# Side-chain choices in a minibinder for the acetylase RimI

The target was RimI, the ribosomal protein S18 acetylase, from the Telluria group: MIHIATAQDITALLSIENASFAGDRISRRSFRHLLGHGNTLTLLDARVGAPRGYLMLLFRANSSVARLYTIATHPDFLGRGVAAALLRRAELAARERGCDRLRLEIRHDNQASLGLFHSRDYRIFGQYADYYEDGMHAHRLEKPLAGAR

The starting design was a minibinder of 77 residues: QKKKSNRSAKNPPETDLGAFFSWLDELLGDDEDDDSEETDRTWEQHFEAYLELAEEGNIESFEDLRERITKKVEEAN

Modelled complex:
Amino acid sequence: MIHIATAQDITALLSIENASFAGDRISRRSFRHLLGHGNTLTLLDARVGAPRGYLMLLFRANSSVARLYTIATHPDFLGRGVAAALLRRAELAARERGCDRLRLEIRHDNQASLGLFHSRDYRIFGQYADYYEDGMHAHRLEKPLAGAR
Amino acid sequence: QKKKSNRSAKNPPETDLGAFFSWLDELLGDDEDDDSEETDRTWEQHFEAYLELAEEGNIESFEDLRERITKKVEEAN
């Protein structure tokens, strides 16, 4: 069900992306390159003919901090635990790569995302003021990953 | 239903890729019409420069980041 996405999954990823975001969408060209890049990991929840959600992790060579760049649930599958399942798999994957924490930014007004991450034991540790193009601030969230060495 | 996005950042931490990808797609144009070896190489050069600079730190703004990426890519060519 959840698997590491490859170039063969680009159409499914674009389907979720185009249904989930009005702007700043990842292009087909960028997906093609990112899916082949060693510093990224994309997880896709798909059934036969039904892409449900995806997320993308970013890694840096000299950092033990994984970053969640994006997480999206296709609107037709909201409220079914898709994002929570993807996040659990991402935390495991980050641990397996030697990361000791996972970080992300969320708009201050994104209550659904704040609820999800709070329920997964993420904690706000800071903010970036005026972070988004519309002037919205970002919460900075992080979670220590158990068993990290 | 209005979608909220965790993208379109304008004040950089070292890991803000949303603004970087938007800038890079603007620079390269529509990917359906310009999917050449040249644009693929340019995409990779910019992304690799971004990763190197994020690793170094000391990035003060997205404007600073864009300038430094452009310089690294120009020097490589």

The site on RimI combined a helical surface, carrying Arg29, Arg32, His33 and Leu34 with His37 just beyond, and a region of strands and loops around Tyr69, Glu105, Tyr128 and Tyr131. The binder met it with two helices and a long N-terminal loop. All structures and effects on binding described here were computed predictions, not measurements. Each round compared one mutation with the baseline, the best design up to that point.

## 1. E48Y

Glu48, in the binder's second helix, had no lasting contact with RimI. For predicted binding, E48Y was a probable wash. The pose shifted, and the tyrosine packed against target His37 and hydrogen-bonded to it, apparently for little net gain.

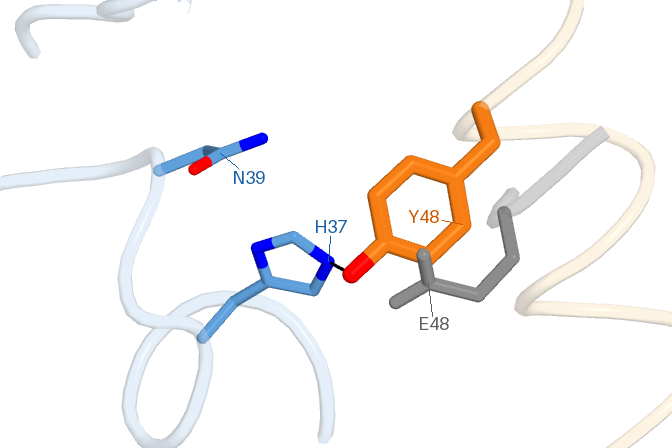
E48Y, with the old side chain in gray, the new one in orange, and target His37 and Asn39 in blue. Each close-up shows one of several predicted models, with close polar atoms joined by dashes; the text goes by what most predictions agree on, which may be fewer bonds.

## 2. L51K

Leu51, in the same helix, grazed target His37 and Asn39. When L51K was modeled, the complex was about as stable as before. The lysine lay against target Leu58, a contact perhaps offset by the cost of bringing a charge near a nonpolar surface.

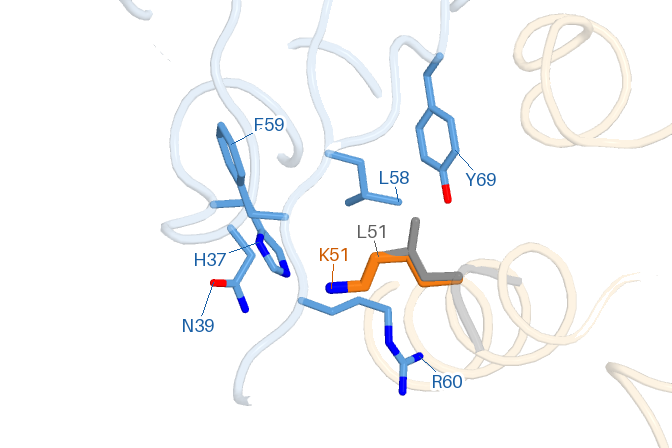
L51K near target His37, Asn39 and Leu58, with the old binder superposed on the new pose.

## 3. K10Y

Lys10, in the binder's N-terminal loop, shared a backbone hydrogen bond with target Tyr131 and rested on Tyr132 and Glu133. The predicted affinity of the K10Y variant came out roughly even with the baseline. In a shifted pose, the tyrosine met target Ser113 and the backbone of binder Asp25 bonded to target Arg29, suggesting an even exchange of contacts.

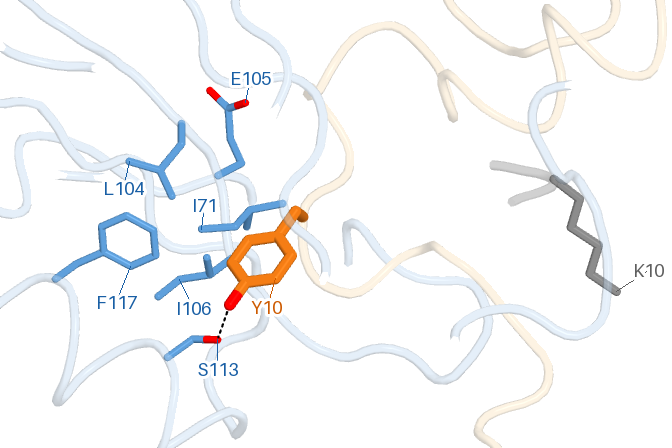
K10Y near target Glu105, Ser113 and Phe117, with the old binder superposed on the new pose.

## 4. D31L

Asp31, in the loop between the binder's helices, only brushed target Arg29. With D31L in the sequence, expected affinity was essentially unchanged. The leucine found no regular partner, and the salt bridge from binder Asp35 to target Arg32 disappeared without evident cost.

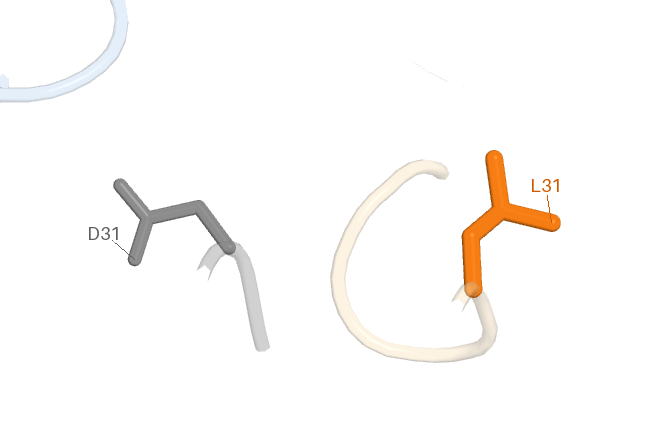
D31L, with the old binder superposed on the new pose and no target residue close enough to draw.

## 5. N11G

Asn11, in the binder's N-terminal loop, hydrogen-bonded to the backbone of target Asp130. N11G rendered the binder more potent in predicted binding, and the variant became the baseline.

The pose shifted, and the glycine backbone bonded to target Glu105 and Tyr131. Binder Pro12 settled on target Tyr128 and binder Glu55 formed a salt bridge with target Arg60, while binder Trp43 lost its hydrogen bond to target Ser30. Glycine allows backbone angles that other residues disfavor, which may have let the loop fit more closely.

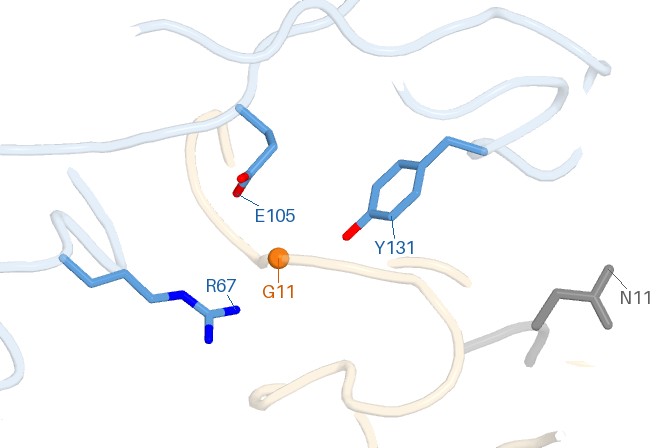
N11G near target Arg67, Glu105 and Tyr131, with the old binder superposed on the new pose.

## 6. K3R

Lys3, near the start of the binder's N-terminal loop, skimmed target Gly23 and Glu133. Judged by the prediction, K3R probably made no difference to binding. The arginine rested on target Leu78, but exchanging one long, positive side chain for another seemed to matter little.

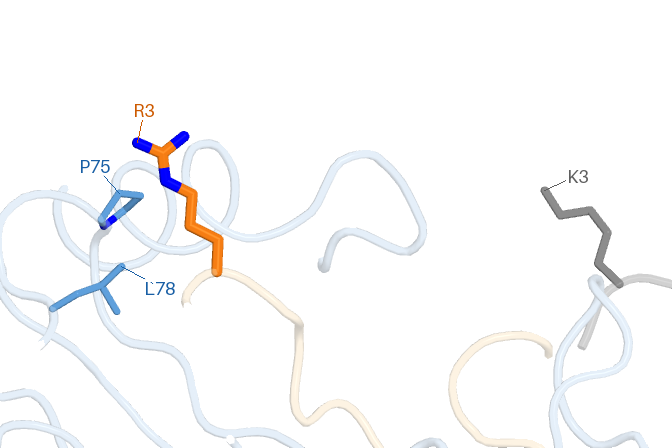
K3R near target Pro75 and Leu78, with the old binder superposed on the new pose.

## 7. F47Q

Phe47, in the binder's second helix, sat against target Leu34, His37 and Thr40. When F47Q was modeled, the complex was destabilized.

The glutamine made only glancing contacts, and the pose moved. Binder Gly11, Pro12 and Leu17 lost their respective interactions with target Tyr131, Tyr128 and Leu58. New contacts, including a salt bridge from binder Glu48 to target Arg60, did not compensate. A flexible polar amide was probably a poor substitute for the ring's broad nonpolar face.

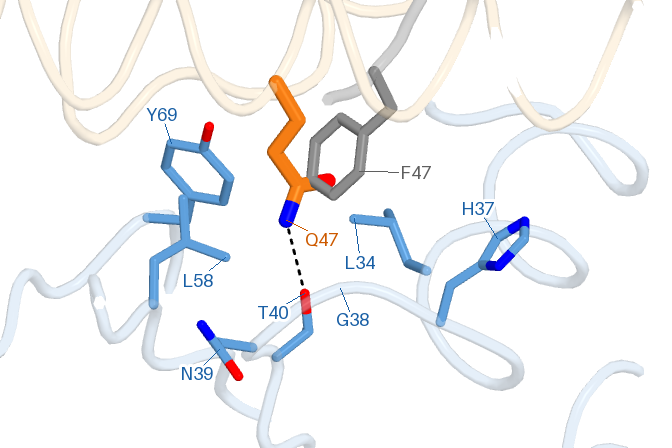
F47Q among target Leu34, His37, Thr40, Leu58 and Tyr69.

## 8. F21L

Phe21, in the binder's first helix, lay against target Leu34 and Tyr69. The computed affinity of the F21L variant came out ahead, and the mutation was carried forward with N11G. The leucine packed against target Ser30 and Leu34, although binder Glu55 lost its salt bridge to target Arg60. A smaller, still hydrophobic side chain may have fitted this surface more easily than a rigid ring.

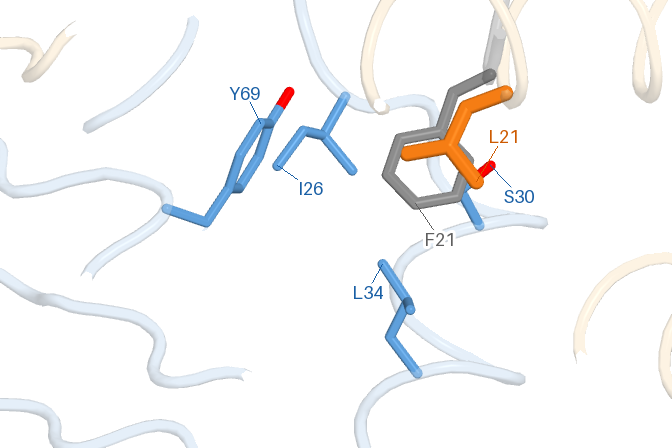
F21L among target Ile26, Ser30, Leu34 and Tyr69.

## 9. E44W

In the new baseline, Glu44 of the binder's second helix made only slight contact with target His33 and His37. Once E44W was in place, predicted affinity stayed about the same. The tryptophan packed against both histidines and hydrogen-bonded to His33. Binder Pro13 and Asp33 also gained contacts, while binder Leu51 left target Asn39. The contacts did not explain why no advantage followed.

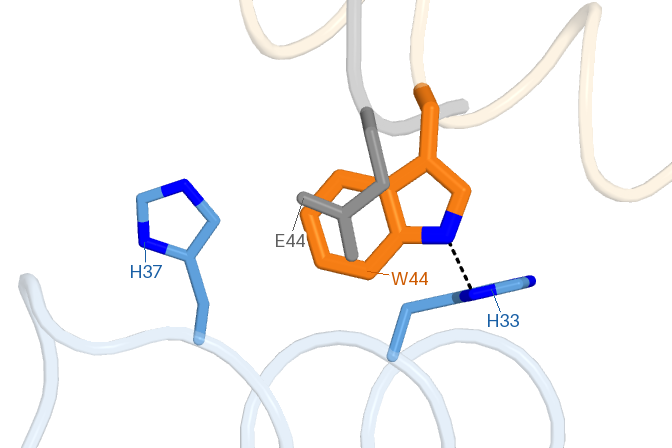
E44W beside target His33 and His37.

## 10. G11P

Binder Gly11 hydrogen-bonded to target Tyr131 through the loop backbone. G11P left the binder less potent in predicted binding, so glycine stayed. Proline kept that bond, so the contacts offered no explanation. Its ring restricts the backbone, however, and a need for flexibility or minimal bulk would account for glycine outranking both proline and asparagine.

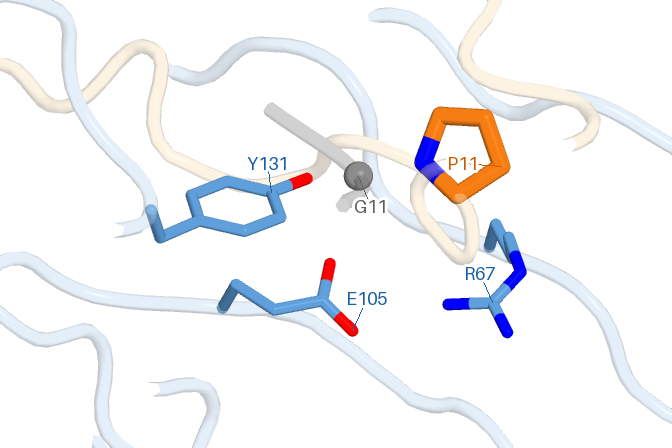
G11P near target Arg67, Glu105 and Tyr131.

## 11. F47T

Binder Phe47 still rested on target Leu34, His37 and Thr40. F47T was a probable impairment to modeled binding. The short threonine scarcely reached target His37. As with glutamine, the likely cost was the loss of broad hydrophobic packing.

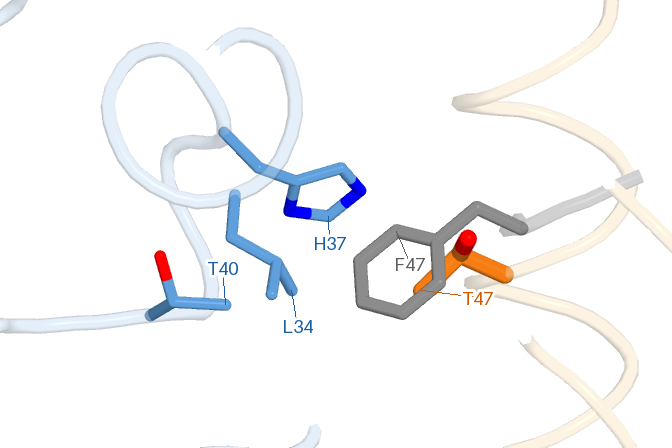
F47T near target Leu34, His37 and Thr40.

## 12. R41K

Arg41, in the binder's second helix, had no consistent partner on RimI. When R41K was modeled, the stability of the complex was largely unaffected. Lysine found no partner either, and a like-charged replacement outside the interface presumably had little to alter.

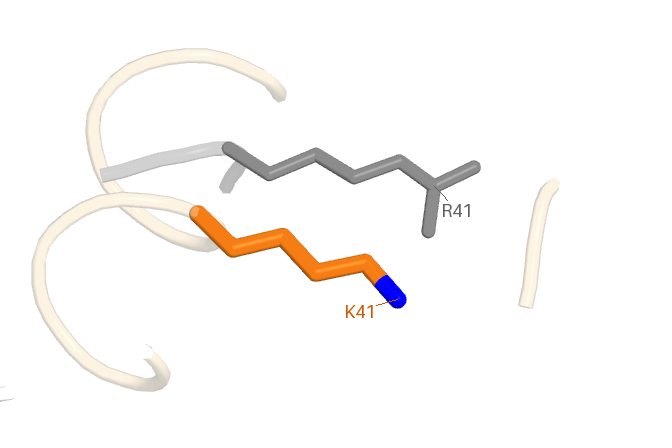
R41K, with no target residue close enough to draw.

## 13. P12I

Pro12, in the binder's N-terminal loop, leaned on target Tyr128. The predicted affinity of the P12I variant came out about level with the baseline. The pose shifted and the isoleucine held no persistent contact, suggesting that the proline's packing was dispensable.

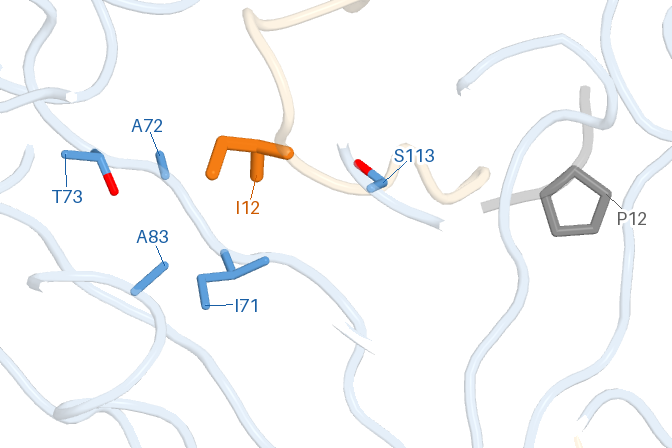
P12I near target Ile71, Thr73 and Ser113, with the old binder superposed on the new pose.

## 14. K10S

By this round, Lys10 in the binder's loop only grazed target Arg67, Tyr69, Glu105 and Tyr131. Once K10S was in the sequence, predicted affinity was much higher, and the variant became the baseline.

The serine packed against target Tyr69 in a shifted pose, and more of the loop engaged. Binder Lys4 met target Glu133, binder Ser5 hydrogen-bonded to target Asp24, and binder Arg7 lay on target Ile26. A small side chain plausibly made room for the loop to settle. Bulky tyrosine had brought no such gain, although it was tried on an earlier baseline.

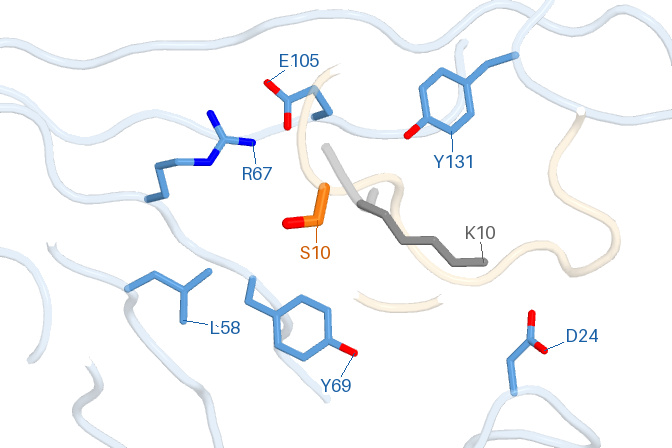
K10S among target Asp24, Arg67, Tyr69, Glu105 and Tyr131.

## 15. E32Y

Glu32, in the loop between the binder's helices, lightly touched target Ser27, Arg28 and Arg29. E32Y made the binder neither clearly more nor less potent in predicted binding. The tyrosine merely brushed Arg29, consistent with a peripheral position. Binder Asp35 traded packing against target Arg32 for a salt bridge with Arg29, and binder Glu55 came away from target Arg60.

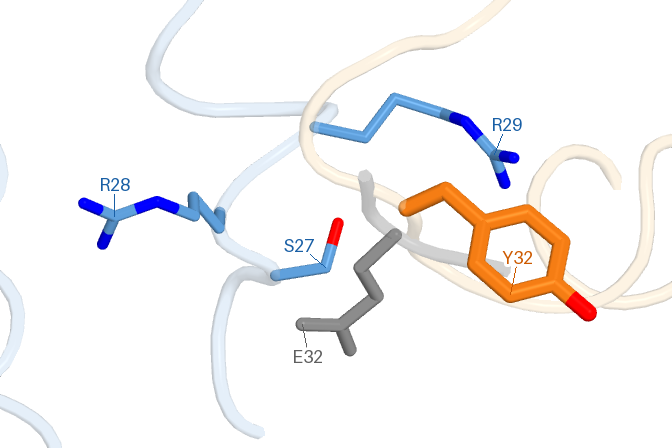
E32Y near target Ser27, Arg28 and Arg29.

## 16. L51M

Leu51 of the binder's second helix lay just within reach of target His37 and Asn39. L51M was a probable wash for computed binding. Methionine only skimmed target Asn39 and Phe59. Elsewhere, binder Asn6 gained a hydrogen bond to target Arg107, and binder Asp35 lost its packing against target Arg32. With leucine, lysine and methionine all comparable, this position appeared permissive.

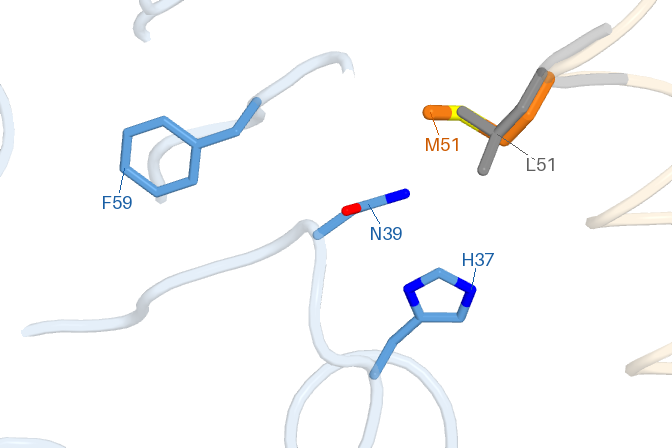
L51M near target His37, Asn39 and Phe59.

## What the predictions favored

The best design carried K10S/N11G/F21L and ranked far above the start in predicted binding, with a confidently modeled interface. Its sequence was: QKKKSNRSASGPPETDLGAFLSWLDELLGDDEDDDSEETDRTWEQHFEAYLELAEEGNIESFEDLRERITKKVEEAN

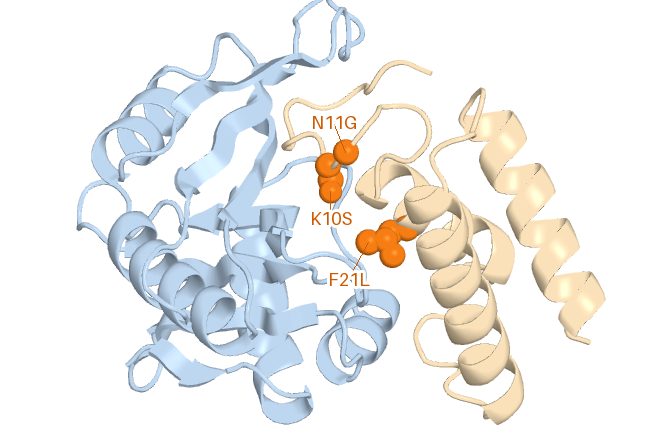
The whole final complex, with the target in pale blue, the binder in pale orange, and the side chains that differ from the start as orange spheres.

In the binder's N-terminal loop, the predictions favored small residues: serine at position 10, against target Tyr69, and glycine at 11, its backbone bonded to target Glu105 and Tyr131. Binder Arg7 appeared to anchor this loop, forming a salt bridge with target Glu17 and hydrogen bonds with target Tyr54 and Thr70, although it was never varied.

On the binder's helices, they favored hydrophobic side chains of suitable size. Leucine suited position 21, which ended up against target Tyr69, and phenylalanine suited 47, over target Leu34 and His37. Binder Leu17 and Trp43 supplied further packing and binder Asp40 paired with target Arg32, but their importance was not tested.

Added aromatic contacts at binder positions 44 and 48 brought no clear predicted benefit, nor did the mutations at 3, 12, 31, 32, 41 and 51. The choices to avoid, by these predictions, were a bulky residue at 10, asparagine or proline at 11, phenylalanine at 21, and a smaller, polar replacement for the ring at 47.